Target, a Rap1a immunity protein domain-containing protein from Rhizobium: MKRPAVLRFVLPLLALFSSTTAHADPAFMTGNKLFEYCQTNRLFVVGYMMGVVDKGLYDSSAADYGLTREPDSRELKVIGTFVRTNRCVPDGATSGQMVDVICKWLNEHPADRHKYGPTLINNAFAEVWPCE

Starting nanobody: QVQLVESGGGSVQAGGSLRLSCAASGVTSYIYELGWFRQAPGKQREFVAAIHLVLDRTYYADSVKGRFTITRDNAKNTMYLQMDSLKPEDTAVYYCNAKRLGLSLRTQRYWGQGTQVTVSS

The two are predicted to dock like this:
């Protein structure tokens, strides 16, 4: 079975790319995967962390809006406590500094790496920047 | 920090209109709400209107609905309160207010010095 040399050269490379592509199923980020990115793709960790931070800002602002409308809601007060967490990152912290904290924490806590990314990020920040 | 400067206050006859401006400066990142409060002599400060920037919603106190309109110019970091069909009971000092979330996810509130609005009968 013989093929033209030019088409054969390109075709084996495309077949290898075909076998390596997979549809990524939606899944929670784990500490194991995030720790791997700390070693191999630090910019991914920056992007992921900023997404978690942005969602925290969204949730906190929405809880405040809800409490402005229903100031006596015990449920909204409780939810507001959970979305703020026990982390008080200083306004002067840079994204690079925050990723350093996350990656160091993950290195030091191998037993927790099976847990989910937002939980571990909050734990890392709460350890170095606890709230009063 | 955040600095807020109001302008556009003054005196007007009942039924008239005024437009207040609030210019924000300083550390304006993570501001999630801009609003107006007012305080009449001998009364507590009361809510007037706000823009929630994250939820992209405006809301008003019942006493001003249909008469006041809050808007924002993102390019100028400026918020406006258009006050139409003014009544003597609208007489107050009007304060610009900003709510900011720092990276601690704790609300910080900032206030302007206020601008006087007087509505004559």
């Amino acid at each position: 079975m013989k093929r033209p040399a030019v088409l054969r050269f390109v075709l084996p490379l495309l077949a290898l790319f075909s076998s390596t592509t997979a549809h990524a199923d939606p899944a929670f980020m784990t500490g194991n995967k995030l720790f791997e990115y700390c070693q191999t793709n630090r910019l991914f960790v920056v992007g992921y962390m900023m997404g978690v931070v942005d969602k925290g800002l969204y949730d906190s602002s929405a809880a405040d809006y809800g409490l402005t409308r229903e100031p006596d809601s015990r449920e909204l007060k409780v939810i507001g406590t959970f979305v703020r967490t026990n982390r008080c990152v200083p306004d002067g912290a840079t994204s690079g500094q925050m990723v350093d904290v996350i990656c160091k924490w993950l290195n030091e806590h191998p037993a927790d790496r099976h847990k989910y990314g937002p939980t571990l990020i909050n734990n890392a920040f709460a350890e170095v920047w606890p709230c009063e | 920090q955040v600095q807020l400067v109001e302008s556009g206050g003054g005196s007007v006859q009942a039924g008239g209109s005024l437009r207040l401006s609030c210019a924000a400066s300083g550390v304006t990142s993570y501001i999630y709400e801009l609003g107006w409060f007012r305080q009449a002599p001998g009364k507590q400060r009361e809510f007037v209107a706000a823009i929630h920037l994250v939820l992209d919603r405006t809301y008003y106190a019942d006493s001003v609905k249909g008469r006041f309109t809050i808007t924002r110019d993102n390019a100028k970091n400026t918020m406006y309160l258009q006050m139409d069909s003014l009544k003597p009971e609208d007489t107050a000092v009007y304060y610009c207010n900003a709510k900011r979330l720092g990276l601690s996810l704790r609300t910080q509130r900032y206030w302007g010095q206020g601008t006087q609005v007087t509505v004559s009968s």

The site had two parts. A helical face of the target, running from Gly56 to Arg69, met all three of the nanobody's binding loops (CDR1, CDR2 and CDR3). Beside it, target residues Arg84 to Asp91, mostly in a loop, lay against CDR3. Numbering is sequential along each chain and follows no antibody scheme.

All structures and outcomes here were computed, not measured. Each round made substitutions in the best nanobody so far, called the template, and was compared with it.

## Round 1: Tyr32→Leu and Tyr59→Asp

In CDR1, Tyr32 touched target Ser61 and hydrogen-bonded to Asp64; in CDR2, Tyr59 rested on target Tyr65 and Thr68. The variant was expected to be a weaker binder and was dropped. Leu32 kept only the Ser61 contact. Asp59 left Thr68 but gained a hydrogen bond to Tyr65 and a salt bridge with Arg69, which apparently did not make up for the losses.

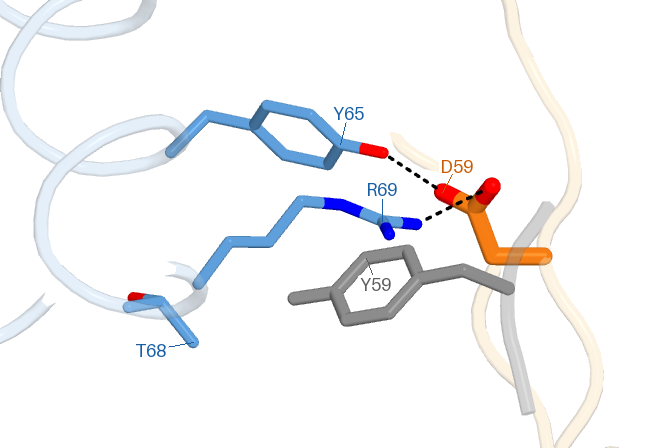
Tyr59→Asp beside target Tyr65, Thr68 and Arg69, with the old side chain gray, the new one orange and target residues blue. These views use one predicted model apiece and draw its polar contacts as dashes; the text goes by what most predictions agree on, which may be fewer bonds.

## Round 2: Leu55→Tyr and Leu105→Phe

Leu55 in CDR2 nestled among target Tyr58, Ala62 and Tyr65, while Leu105 in CDR3 met target Gly56, Leu57, Arg84 and Arg87. A much weaker binder was expected, so the template stayed. Phe105 kept its neighbours and added Val53, whereas Tyr55 lost Tyr65. That suggested a poor fit at 55, though the substitutions were not tested separately.

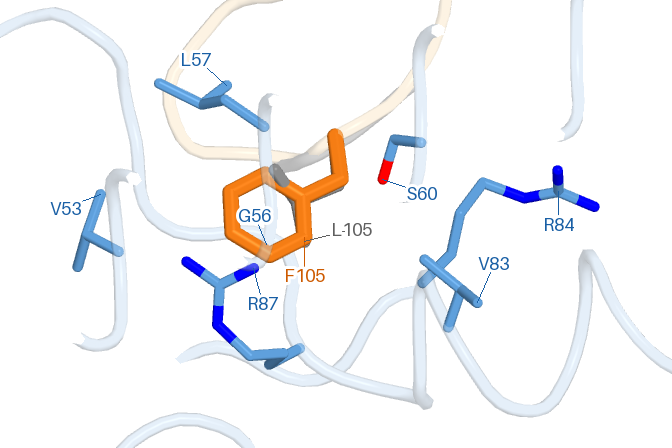
Leu105→Phe among target Val53, Gly56, Leu57, Arg84 and Arg87.

## Round 3: His52→Phe and Ser104→Asp

His52 in CDR2 touched target Tyr65 and hydrogen-bonded to the backbone of Ser61. Ser104 in CDR3 lay against target Cys88 and formed a backbone-to-backbone hydrogen bond with Val89. This pair was expected to make a weaker binder and was discarded. Phe52, whose ring cannot supply histidine's hydrogen bond, shifted toward Asp64 and Thr68, and Asp104 lost the link to Val89. Either loss could have mattered.

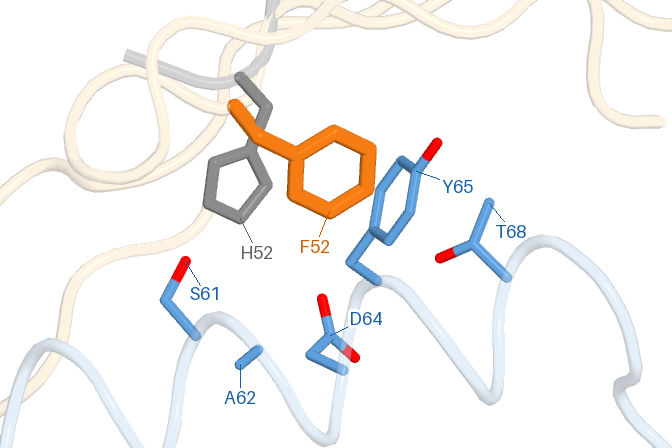
His52→Phe near target Ser61, Asp64, Tyr65 and Thr68.

## Round 4: Tyr32→Ser and Lys99→Thr

Both original residues engaged target Asp64, Tyr32 through a hydrogen bond and CDR3's Lys99 through a salt bridge. The result, expected to be a weaker binder, was not kept. Ser32 only grazed target Ser61, and Thr99 had no lasting contact. The shorter side chains probably left the acid without its polar partners.

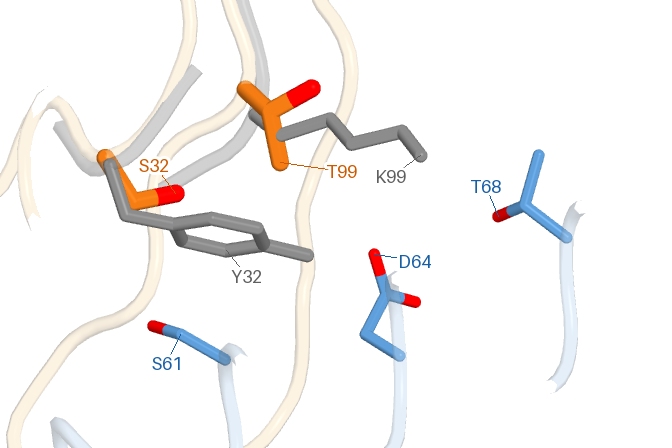
Tyr32→Ser and Lys99→Thr opposite target Ser61, Asp64 and Thr68.

## Round 5: Tyr30→Leu and Gln108→His

Tyr30 in CDR1 leaned on target Leu57, and Gln108 in CDR3 just brushed target Asp91. The variant was expected to be a comparable binder, and the template stood. Leu30 still met Leu57, while His108 made no consistent contact. An aromatic ring at 30 therefore seemed dispensable.

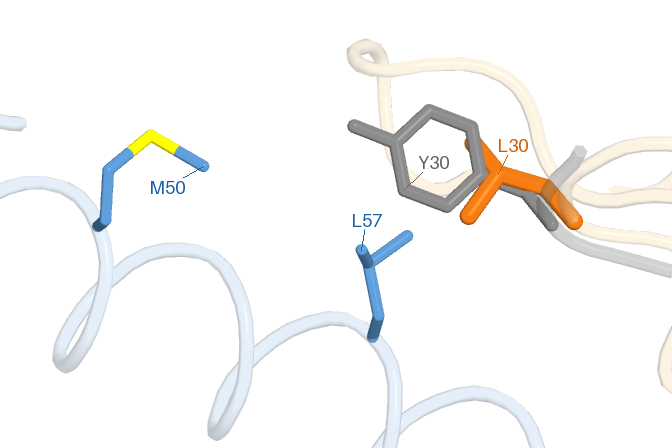
Tyr30→Leu near target Met50 and Leu57.

## Round 6: Leu55→Val and Gly102→His

Leu55 sat among target Tyr58, Ala62 and Tyr65; Gly102 in CDR3 lightly touched target Leu57 and Asp91. Together the substitutions were expected to give a much weaker binder, and neither was retained. The nanobody could not be placed reliably, leaving no contacts to interpret. Valine may have been too short, histidine too bulky, or both.

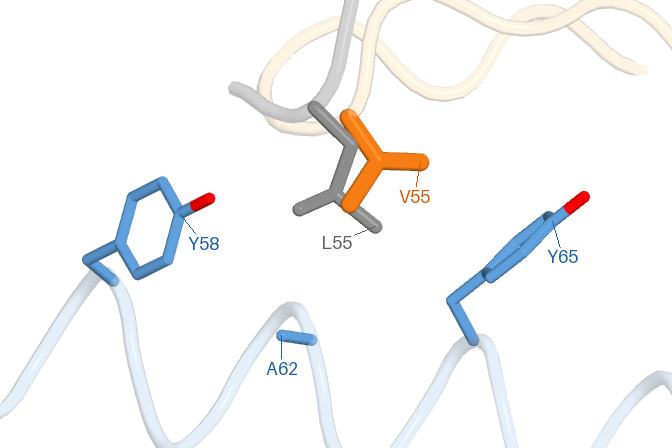
Leu55→Val beside target Tyr58, Ala62 and Tyr65.

## Round 7: Arg57→Lys and Ser104→Asn

The nanobody's Arg57, in CDR2, skimmed target Tyr65, and Ser104 lay along target Cys88 and Val89. This variant was expected to be a stronger binder and became the template. Lys57 settled more fully against Tyr65, while Asn104 preserved the Cys88 contact and the backbone bond to Val89. Closer packing at 57 was a plausible reason, but credit could not be divided.

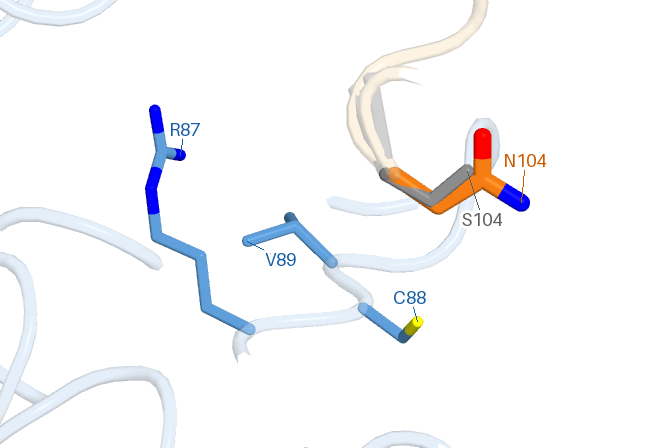
Ser104→Asn alongside target Arg87, Cys88 and Val89.

## Round 8: Tyr30→Ile and Arg106→Trp

Tyr30 contacted target Leu57, and Arg106 in CDR3 lay against target Arg84 despite their like charges. The expectation was a much weaker binder, and the template was unchanged. No trustworthy binding position emerged. Since leucine had seemed acceptable at 30, the bulky tryptophan was the likelier cause, although isoleucine's different branching could also have hurt.

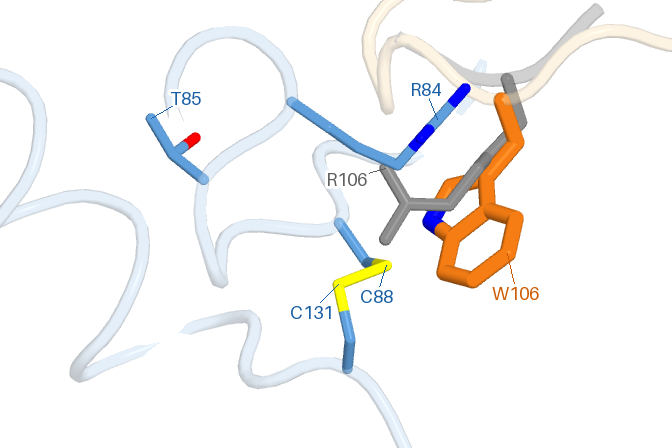
Arg106→Trp near target Arg84, Thr85 and Cys88.

## Round 9: Gly102→Tyr

Gly102 made only glancing contact with target Leu57 and Asp91. With tyrosine there, the nanobody was expected to be a much weaker binder, and the substitution was rejected. As with histidine in round 6, its placement became uncertain. The loop may have had no room for a ring, or may have needed backbone angles that glycine adopts most easily.

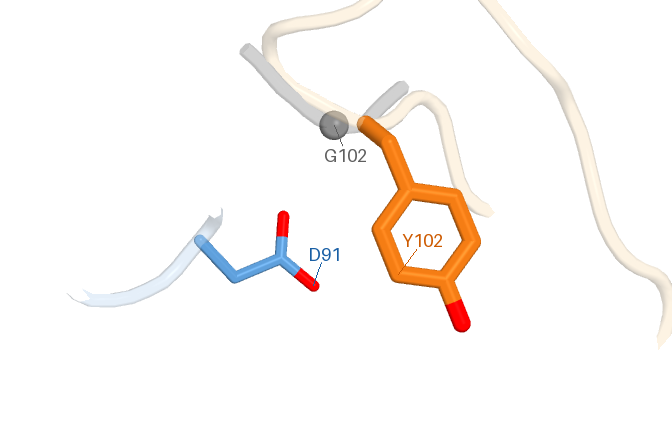
Gly102→Tyr near target Asp91.

## Round 10: Leu105→Thr

In this template, Leu105 covered target Gly56, Leu57 and Arg84. The threonine variant was expected to be a weaker binder and was set aside. Thr105 traded that packing for a hydrogen bond to the backbone of target Thr85, and neighbouring Asn104 lost its bond to Val89. A large nonpolar side chain here probably helped hold CDR3 in place.

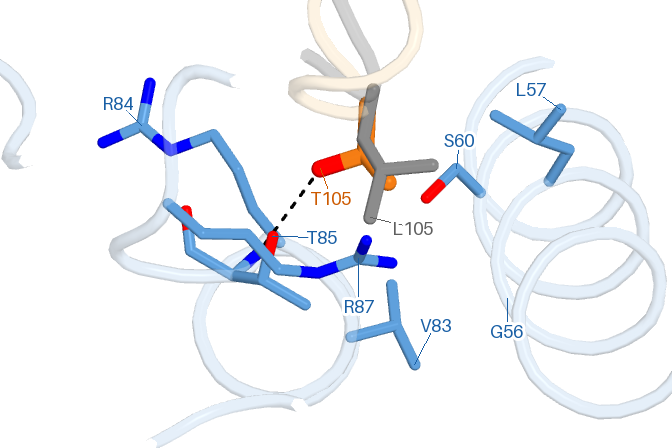
Leu105→Thr among target Gly56, Leu57, Arg84 and Thr85.

## Round 11: Leu55→Gln

Leu55 occupied the patch formed by target Tyr58, Ala62 and Tyr65. This substitution alone was expected to produce a much weaker binder, so leucine remained. Gln55 lost Tyr65 and scarcely reached Tyr58 and Ala62. A polar amide was probably a poor match for that largely nonpolar surface.

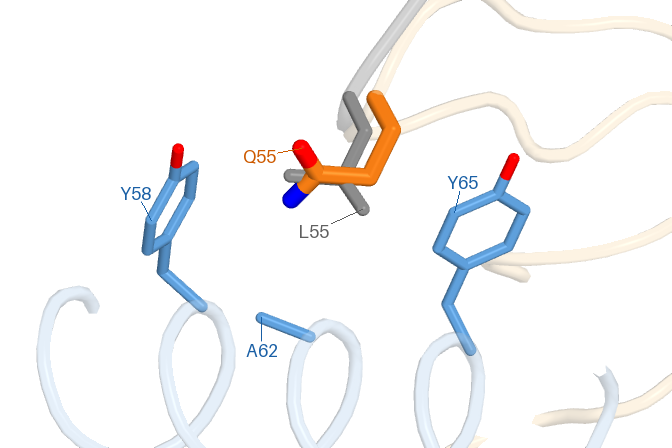
Leu55→Gln facing target Tyr58, Ala62 and Tyr65.

## Round 12: Val54→Pro and Leu105→Phe

Val54 in CDR2 touched target Tyr58, and Leu105 met target Gly56, Leu57 and Arg84. A stronger binder was expected, and both substitutions entered the template. Pro54 kept the Tyr58 contact, while Phe105 lay over Gly56, Leu57 and Arg87. Proline may have stiffened CDR2, or the ring may have fitted well over the glycine; neither effect was isolated. The result also pointed toward Tyr55 as the trouble in round 2.

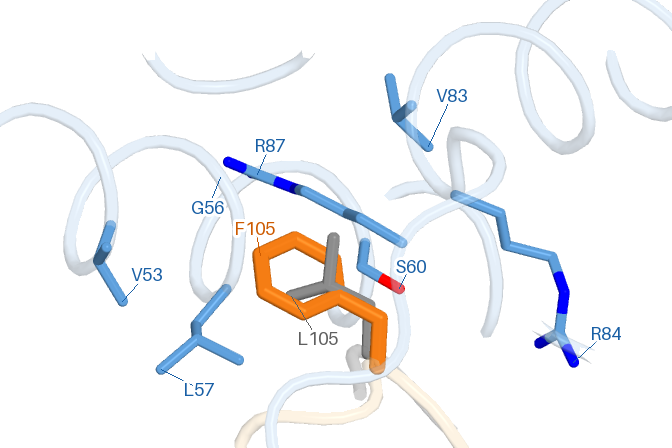
Leu105→Phe beside target Gly56, Leu57, Arg84 and Arg87.

## Round 13: Leu55→Gln and Lys57→Ile

Leu55 now contacted target Ala62 and Tyr65, and Lys57 also rested on Tyr65. The pair was expected to yield a much weaker binder and went no further. Ile57 stayed against Tyr65, and Gln55 hydrogen-bonded to target Tyr58. However, Pro54 left Tyr58 and His52 lost its bond to target Ser61. Given round 11, glutamine probably explained much of the decline.

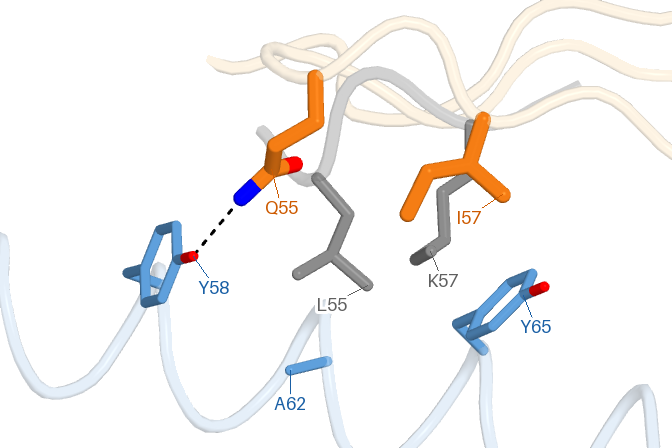
Leu55→Gln and Lys57→Ile near target Tyr58, Ala62 and Tyr65.

## Round 14: Leu103→Ala

Leu103 in CDR3 pressed against target Val89, and its backbone hydrogen-bonded to Asp91. The alanine variant was expected to be a much weaker binder and was not adopted. Ala103 lost those interactions and touched Cys88 instead. Leucine's side chain likely seated the loop so that its backbone could reach Asp91.

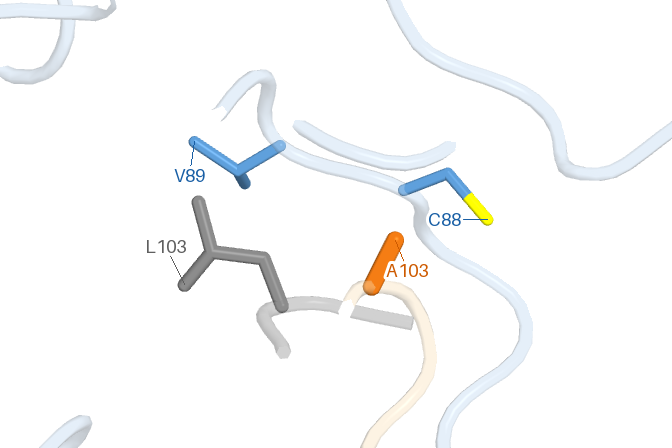
Leu103→Ala near target Cys88 and Val89, with the old binder overlaid on the new pose.

## Round 15: Tyr30→Arg

Tyr30 still lay against target Leu57. With arginine in its place, the nanobody was expected to be a stronger binder, and it became the template. Arg30 kept the Leu57 contact and added a salt bridge with target Asp91, while Leu55 regained target Tyr58. Arginine probably suited this spot because its hydrocarbon stem could pack while its charged tip reached the acid.

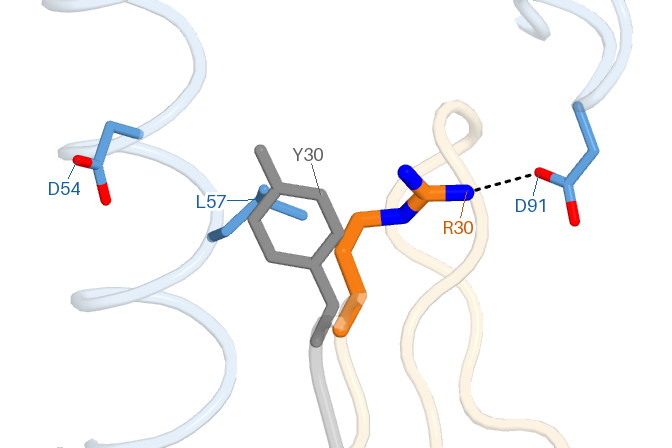
Tyr30→Arg near target Asp54, Leu57 and Asp91.

## Round 16: Arg30→Ser and Tyr59→Trp

Arg30 spanned target Leu57 and Asp91, and Tyr59 lay along target Tyr65, Thr68 and Arg69. This combination was expected to be a weaker binder, leaving the template in place. Trp59 kept the same neighbours, but Ser30 no longer held any steady contact, making position 30 the more likely source of the loss.

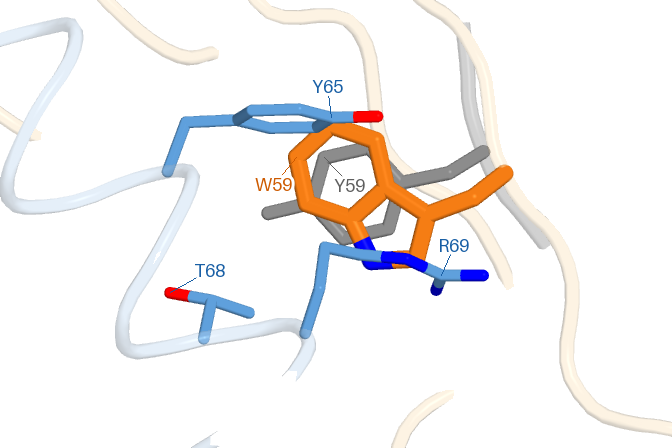
Tyr59→Trp against target Tyr65, Thr68 and Arg69.

## Round 17: Pro54→Lys and Asn104→Val

Pro54 touched target Tyr58, while Asn104 met target Cys88 and shared a backbone hydrogen bond with Val89. A much weaker binder was expected, and the variant was dropped. Its position on the target was too uncertain for contacts to explain the result or separate the substitutions.

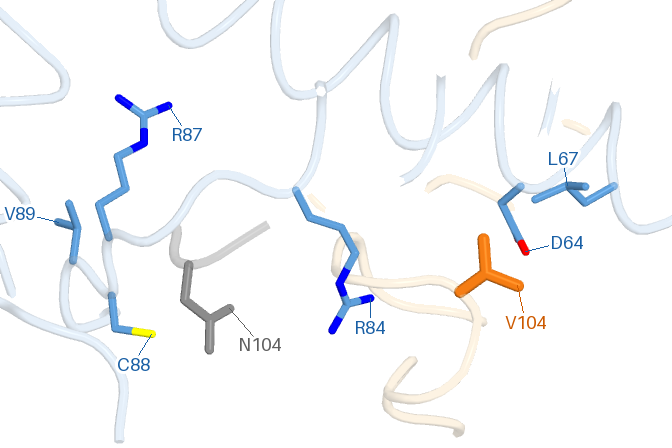
Asn104→Val near target Arg87, Cys88 and Val89, with the variant overlaid on the earlier design's pose.

## The final design

The best design came from round 15 and carried Tyr30→Arg, Val54→Pro, Arg57→Lys, Ser104→Asn and Leu105→Phe. It had a confidently modelled interface and was expected to be a much stronger binder than the starting nanobody.

Final sequence: QVQLVESGGGSVQAGGSLRLSCAASGVTSRIYELGWFRQAPGKQREFVAAIHLPLDKTYYADSVKGRFTITRDNAKNTMYLQMDSLKPEDTAVYYCNAKRLGLNFRTQRYWGQGTQVTVSS

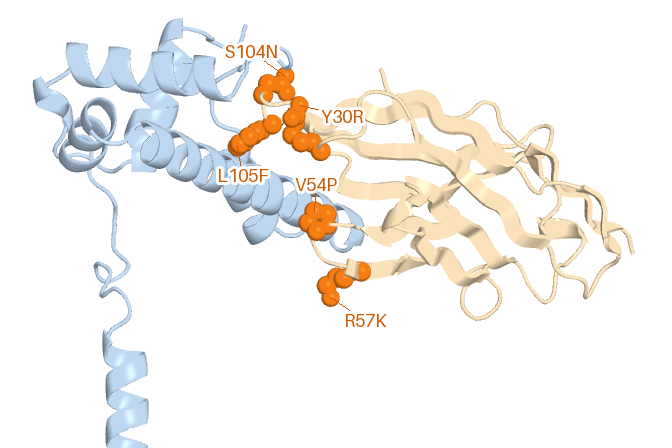
The final complex, with the target pale blue, the nanobody pale orange and side chains that differ from the start as orange spheres.

## What the target wants from a binder

The predictions favored nonpolar anchors on both parts of the site: Leu55 against target Tyr58, Ala62 and Tyr65; Leu103 against target Val89; and a large hydrophobic residue at 105, leucine or phenylalanine, over target Gly56 and Leu57. Glycine at 102 was preferred, probably for its small size or flexibility.

Around these anchors, they favored partners for the target's acids. Arg30 reached Asp91, as did the untested Arg100, while Tyr32 and Lys99 engaged Asp64. The best design also kept hydrogen bonds to the target's backbone, from His52 to Ser61 and from Asn104 to Val89, with Pro54, Lys57 and Tyr59 lining the helix. Evidence for Tyr32, Lys99 and these last five positions came only from paired substitutions.

The clearest things to avoid, according to the predictions, were glutamine at 55, a bulky ring at 102, and small side chains at 103 or 105. Tyrosine or valine at 55 and tryptophan at 106 were also suspect. New polar contacts did not rescue variants that gave up packing, whereas Arg30 added a salt bridge while keeping the packing already there.